# Fitting an antibody to a ferredoxin domain

The target, a (2Fe-2S) ferredoxin domain-containing protein from Bacillota: MKVVVCIGSSCHIKGSRFVVEKLQELISKNNLEDRVELSGTFCIGRCQDGVCVTVDDKFFSVTPETTEDFFQKEVLARL

The starting antibody Fv: VH: QVQLVQSGAEVKKPGASVKVSCKAFGYNFDDSNIHWVRQAPGQGLEWVGWIWVYTGLRNYAQKFQGRVTMTRDTSISTAYMELSRLRSDDTAVYYCARKLPDKTRIDIWGQGTMVTVSS VL: DIQMTQSPSSVSASVGDRVTIACRASESVGNRLNWYQQRPGKAPQLLIYAADNLQSGVPSRFSGSGSGTDFTLTINSLQPEDFATYYCQQEWGYHLTFGGGTKLEIK

In silico complex, binder last:
């Protein structure tokens, strides 16, 4: 499973650093380092109300506050 | 003053690995992305990948997937690029370069490290 | 990946000339296009970012324009220090890519 977080300047202002940190923590807590590849890309202009994140090419808008819920529903539940 | 200082030139045989270092001075290293760009003799620039120093998050160009590893040690403000299974066409100058996360641009480049791969 | 095509691959010009260098992306990159100058034996240096923004310390004779797929670097009143190779670079796609370069030579 490949999770890609936007780290461009617009998404940085919206909290991409905190989204990445929270995802790294959740991956480690669930022992998923060898099943989930977390990487980054620059923003492609799809951000609406949060940080652009893709999970195996599916697009999501994620905030620091919604990251754990996103992980449960879209990452962990889909393994 | 803000600068990136790279390790010295390397001569390697095909099949070996090389690890190039990039030490940062004069700014908060933790708040940066370090890009690696190479240039074969007489050729253009080729992006290898980047590492986001704070998180360790990284992204590699497709042709280097499985052969490159980018790491950092924040205690000594140093980024690393290791390239394995070297071939003669990996002969190039390897540059590190800084991008701040809140900027749209790479602004400071290291002096480059010549890596020569010959049998 | 997004392919970047520069033209011309080389150009000869005289001091005082106006030079235009083109860069074309294989798909839209919005304004996420940067220009670099590289003098012989030196590391690249940023000239223009986000298509048309001049980097601090870069002379006003340099300008950038374009959006989407077609971009231009213009040098007005060429100076001796401007003889170098110029690269465009996109940062829109998942992976960054450079153009092939344009070598600007003294006539």
């Amino acid at each position: 499973m490949k999770v890609v977080v936007c780290i461009g300047s617009s998404c940085h202002i919206k909290g991409s650093r905190f989204v990445v940190e929270k995802l790294q923590e959740l991956i480690s807590k669930n022992n998923l380092e060898d099943r989930v590849e977390l990487s980054g890309t620059f923003c492609i202009g799809r951000c609406q109300d949060g940080v652009c994140v893709t999970v195996d090419d599916k697009f999501f808008s994620v905030t620091p506050e919604t990251t754990e819920d996103f992980f449960q529903k879209e990452v962990l539940a889909r393994l | 003053q803000v600068q990136l200082v790279q390790s010295g030139a390397e001569v390697k045989k095909p099949g070996a690995s090389v690890k190039v270092s990039c030490k940062a001075f004069g700014y908060n290293f933790d708040d940066s992305n370090i890009h690696w760009v190479r240039q074969a003799p007489g050729q253009g620039l080729e992006w290898v990948g980047w590492i986001w120093v704070y998180t360790g998050l990284r992204n590699y160009a497709q042709k280097f997937q499985g052969r490159v590893t980018m790491t950092r040690d924040t205690s000594i403000s140093t980024a690393y690029m290791e390239l394995s299974r070297l071939r003669s066409d990996d002969t190039a100058v390897y540059y590190c370069a800084r991008k701040l996360p809140d900027k749209t641009r790479i602004d400071i480049w290291g002096q480059g490290t010549m890596v020569t791969v010959s049998s | 990946d997004i392919q970047m095509t520069q033209s011309p691959s080389s150009v000869s010009a005289s001091v005082g000339d106006r030079v235009t260098i083109a860069c074309r992306a294989s798909e839209s990159v919005g304004n996420r296009l940067n220009w670099y100058q590289q003098r012989p034996g030196k590391a690249p240096q940023l000239l223009i970012y986000a298509a048309d923004n001049l980097q601090s310390g870069v002379p006003s004779r340099f300008s950038g324009s374009g959006s989407g797929t077609d971009f231009t670097l213009t040098i007005n009143s060429l100076q001796p220090e401007d003889f170098a190779t110029y690269y465009c670079q996109q940062e829109w796609g998942y992976h960054l890519t450079f153009g092939g370069g344009t070598k600007l030579e003294i006539k």

The site spans target loop residues (I7, F42, C43), helical residues (including S9, H12, R17, V20 and E21) and a strand running from E37 to T41. Antibody residues are marked heavy or light and numbered sequentially along each chain.

Every structure and binding outcome here is computed, not measured. Each mutant is made from, and compared with, the incumbent, the best design so far.

## Along the target helices

Problem: Does heavy Y54D, in CDR-H2, undermine what the starting design does well?

Solution: No, its predicted binding keeps pace. Tyrosine rests against target R17 and E21 and hydrogen-bonds to the latter. Aspartate forms a salt bridge with R17 but sits near the negative E21, so attraction and repulsion may cancel. Tyrosine stays.

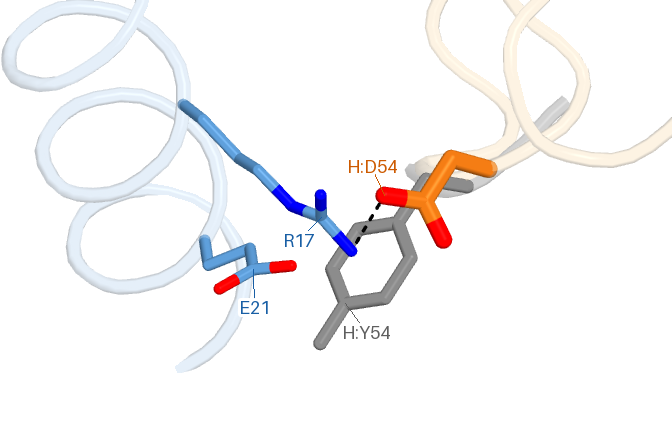
Heavy Y54D beside target R17 and E21, with the old side chain gray, the new one orange and target residues blue. Throughout, dashed lines are the polar contacts of just the one model drawn; some don't hold up in repeat predictions, and the text doesn't count them.

Problem: How should heavy T104D, in CDR-H3, rank against the incumbent?

Solution: Above it in predicted binding, and the mutation is kept. Threonine only grazes target S9, whereas aspartate hydrogen-bonds to both its backbone and its side chain. This anchoring apparently outweighs the lost hydrogen bond between heavy Y54 and target E21.

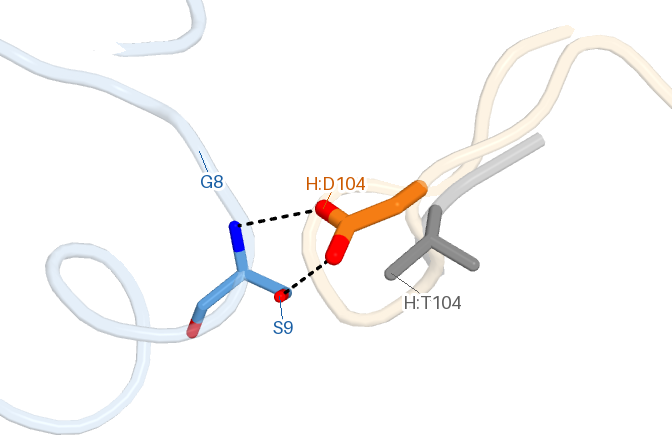
Heavy T104D with target G8 and S9.

Problem: How does heavy P101N, also in CDR-H3, alter the interaction?

Solution: The predicted interaction is enhanced, making this mutant the incumbent. Both residues lie against target H12, so the contacts do not explain the gain. Removing proline's backbone constraint may let the loop settle better.

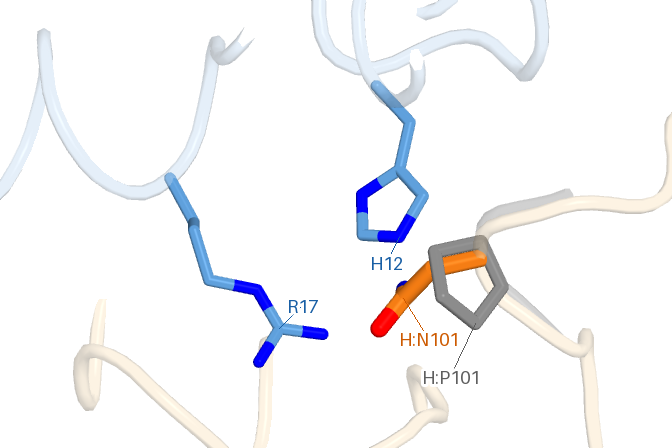
Heavy P101N with target H12 and R17.

## Around target F42 and the adjoining strand

Problem: Does light E91M, in CDR-L3, undermine the incumbent's binding?

Solution: No, it is predicted to keep pace. Glutamate skims target F42 and C43, while methionine packs against the F42 ring. The loss of a salt bridge between heavy D31 and target R17 may offset that gain. The incumbent stands.

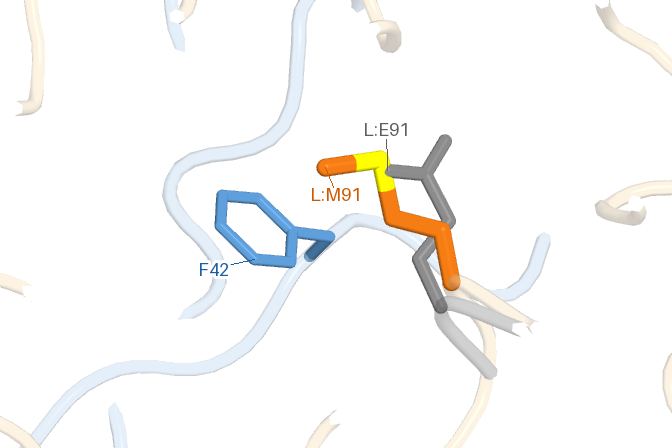
Light E91M with target F42.

Problem: Where does heavy W50I, in CDR-H2, rank against the incumbent?

Solution: Far below it in predicted binding. Tryptophan covers target I7, G40 and F42. Isoleucine no longer reaches G40, and heavy K99 also loses contact with target F42. Although other contacts form, a smaller hydrophobic group seems unable to replace the broad ring.

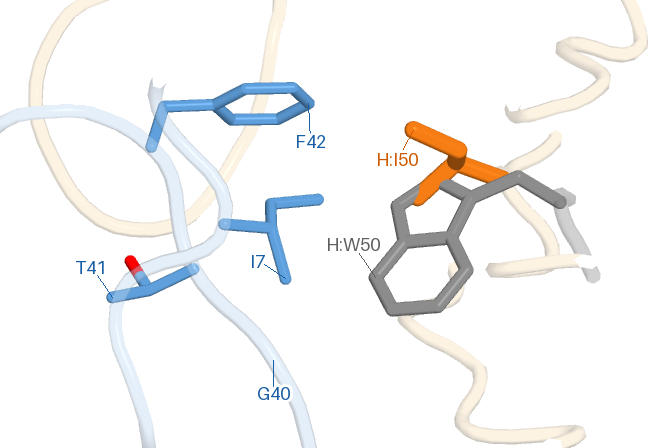
Heavy W50I with target I7, G40, T41 and F42.

Problem: What does heavy L57I, in CDR-H2, do to the interaction?

Solution: It leaves the modelled interaction essentially unaltered, and leucine stays. Both isomers touch target V20, L38 and S39, suggesting that this patch accepts either branching pattern.

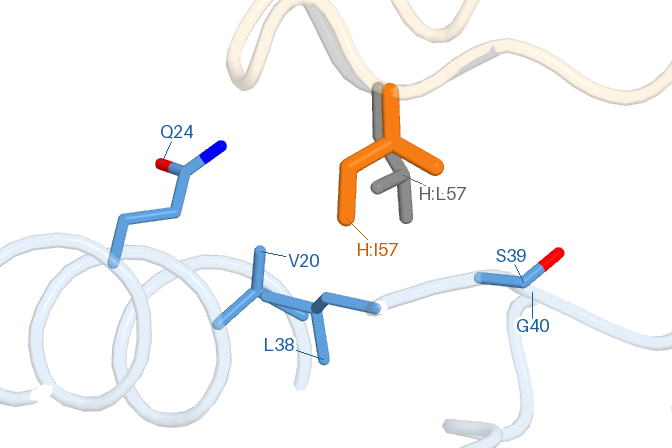
Heavy L57I with target V20, L38 and S39.

Problem: Does light Y94K, in CDR-L3, undermine what the incumbent does well?

Solution: No, it holds level in the predictions, and tyrosine stays. The ring lies across target K2, V4 and S39, with a hydrogen bond to S39, while lysine merely brushes target E37, S39 and T41. The contacts do not explain why this loss is tolerated.

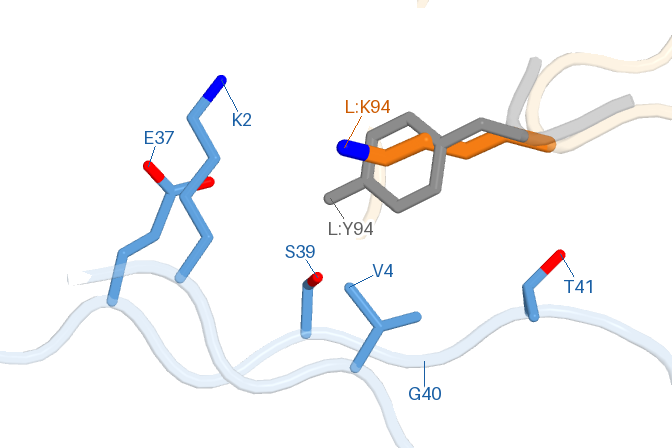
Light Y94K with target K2, V4, E37, S39 and T41.

Problem: How should light L96Y, in CDR-L3, be ranked against the incumbent?

Solution: Below it in computed binding. Either side chain meets target F42, but the mutant loses the hydrogen bonds from heavy N59 to the target G40 backbone and from light Y94 to target S39. Light G93 gains backbone hydrogen bonds, suggesting that the larger ring shifts its neighbours.

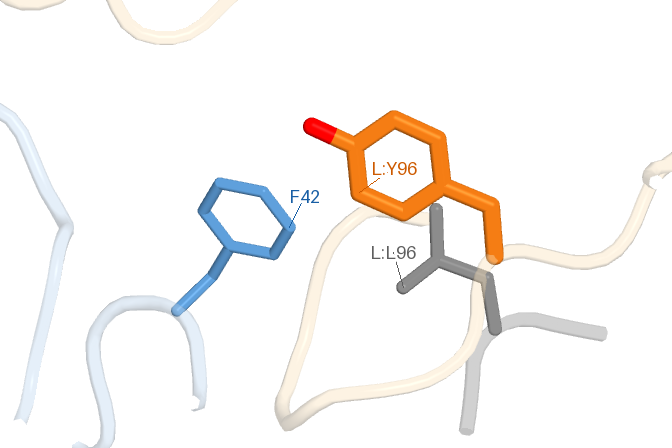
Light L96Y with target F42.

## Between the helical face and the target loops

Problem: How does heavy T55D, in CDR-H2, change the interaction?

Solution: The predicted interaction is greatly diminished. Aspartate preserves threonine's contact with target V20 and the backbone hydrogen bond to target Q24, but brings negative charge close to target E21. Repulsion is the likely cause, with no compensating salt bridge like that of heavy Y54D.

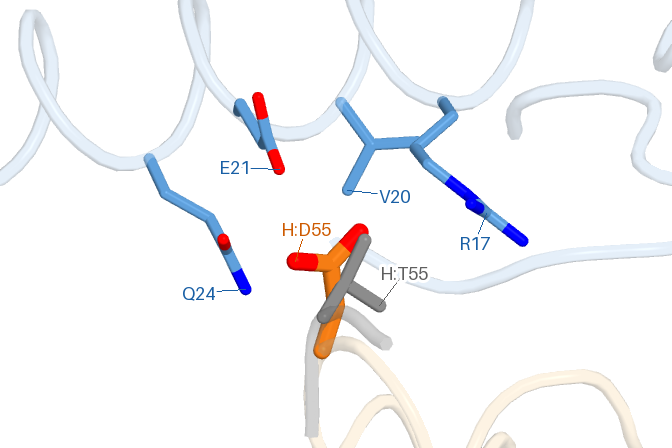
Heavy T55D with target R17, V20, E21 and Q24.

Problem: Does heavy H35R, in CDR-H1, undermine the incumbent's hold on the target?

Solution: Yes, severely, according to the predictions. Both residues contact target F42, but arginine's length and charge probably fit poorly beside this hydrophobic ring. Heavy D31 also loses its salt bridge, though that happens with light E91M at no net cost.

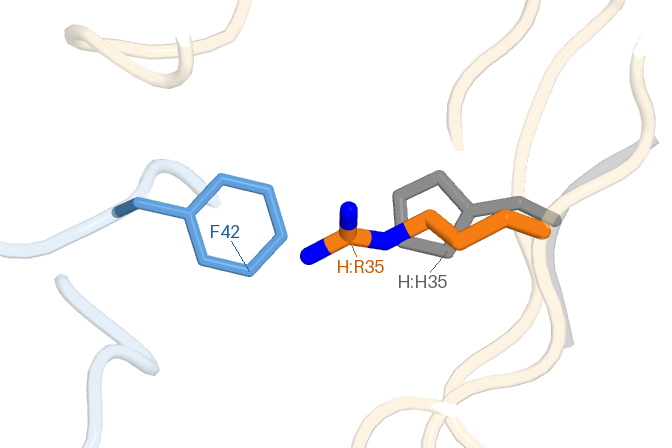
Heavy H35R with target F42.

Problem: Where should heavy N33L, in CDR-H1, rank against the incumbent?

Solution: Below it in predicted binding. Asparagine scarcely reaches target I7 and F42. Leucine makes fuller contact with F42, but heavy N59 loses its hydrogen bond to target G40, so the added packing may disturb the surrounding fit.

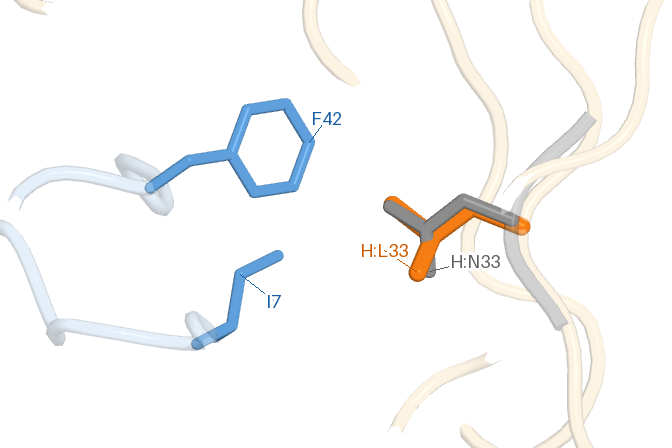
Heavy N33L with target I7 and F42.

Problem: How does light W92Y, in CDR-L3, affect the interaction?

Solution: The computed interaction is about the same, and tryptophan stays. Either ring rests on target C43, so the smaller aromatic appears sufficient, even with heavy D31 losing its salt bridge.

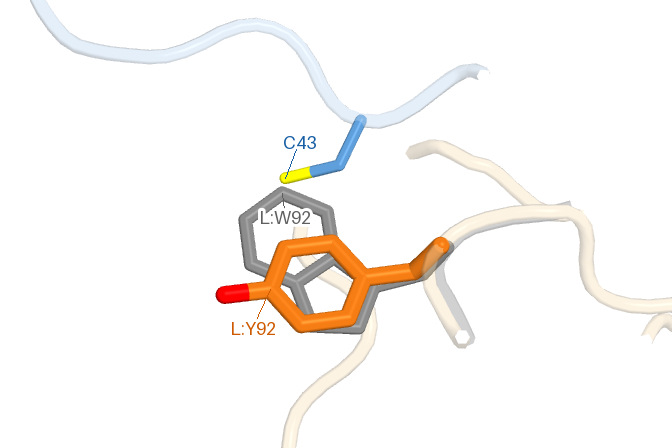
Light W92Y with target C43.

Problem: Does heavy T55F undermine what the incumbent already does well?

Solution: Yes, it weakens predicted binding. Phenylalanine spreads over target R17, V20, E21 and Q24, but the backbone hydrogen bond to Q24 disappears. Heavy W52 and heavy L57 both lose contacts, suggesting that the ring crowds them.

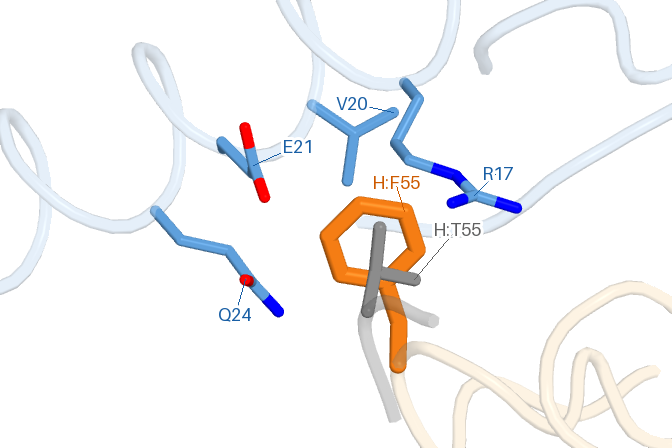
Heavy T55F with target R17, V20, E21 and Q24.

Problem: How does heavy N33Y rank against the incumbent?

Solution: Below it in modelled binding. Tyrosine turns glancing contacts with target I7 and F42 into packing and hydrogen-bonds to the I7 backbone, while heavy D31 loses its salt bridge. Since leucine also falls short, this position seems to prefer a small polar residue.

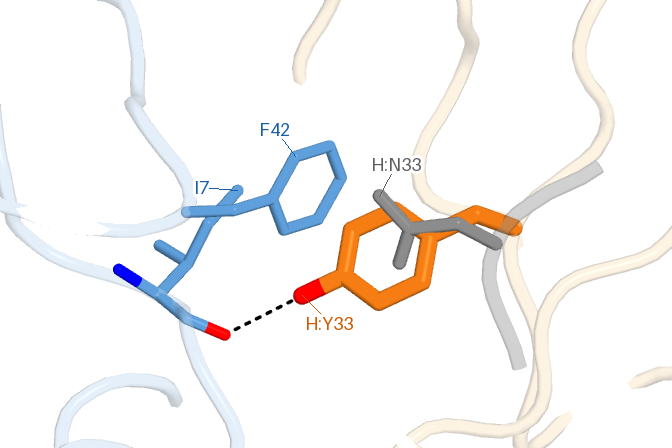
Heavy N33Y with target I7 and F42.

## Within heavy CDR-H2

Problem: How does heavy R58E alter the interaction?

Solution: The predicted interaction is diminished. Arginine only brushes target S39, and glutamate makes no lasting target contact. The charge reversal may act indirectly through the loop, since heavy Y54 loses contact with target E21 and heavy N59 loses its bond to target G40.

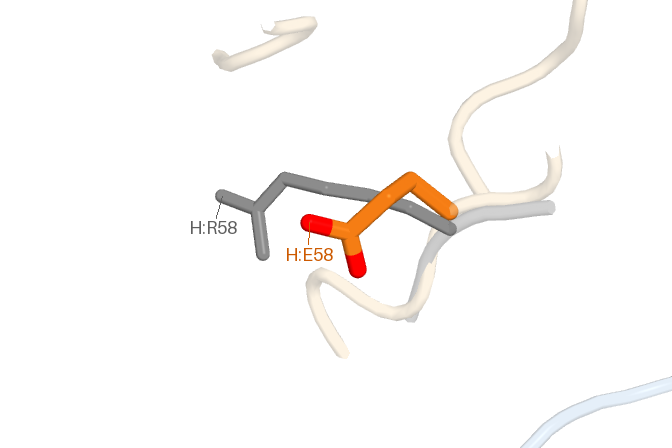
Heavy R58E, with no target residue near enough to draw.

Problem: Does heavy W52M undermine the incumbent's binding?

Solution: No, it is predicted to build on it, and the mutation is kept. Tryptophan touches target I7, S16, R17 and V20. Methionine retains only I7 and R17, while heavy T55 gains contact with R17. A flexible side chain may fit more comfortably, but the contacts alone do not explain the improvement.

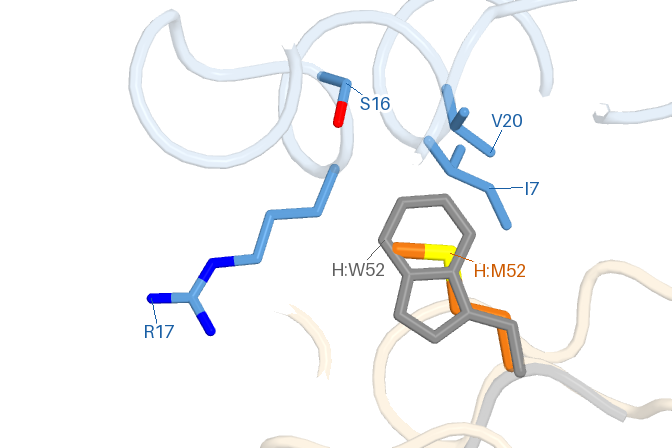
Heavy W52M with target I7, S16, R17 and V20.

## The whole interface

The best design carries heavy W52M, P101N and T104D, and its predicted binding ranks far above that of the start: VH: QVQLVQSGAEVKKPGASVKVSCKAFGYNFDDSNIHWVRQAPGQGLEWVGWIMVYTGLRNYAQKFQGRVTMTRDTSISTAYMELSRLRSDDTAVYYCARKLNDKDRIDIWGQGTMVTVSS VL: DIQMTQSPSSVSASVGDRVTIACRASESVGNRLNWYQQRPGKAPQLLIYAADNLQSGVPSRFSGSGSGTDFTLTINSLQPEDFATYYCQQEWGYHLTFGGGTKLEIK

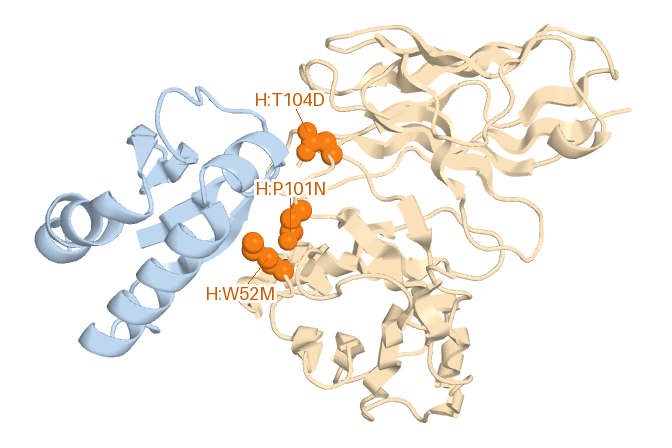
The final complex, with the target pale blue, the antibody pale orange and the mutated side chains as orange spheres.

The predictions favor surrounding target F42 with a broad aromatic at heavy 50, histidine at heavy 35 and leucine at light 96, while heavy 33 stays small and polar. Toward the helices, they favor aspartate at heavy 104 to hydrogen-bond with target S9, asparagine at heavy 101 against target H12, methionine at heavy 52 against target I7 and R17, and a compact, neutral threonine at heavy 55.

Heavy 54 and 57 and light 91, 92 and 94 each tolerate the one alternative tried. The predictions disfavor uncompensated negative charge near target E21, charge reversal at heavy 58, shrinking heavy 50, and extra bulk at heavy 33, 35 or 55 or light 96, even when that bulk adds contacts.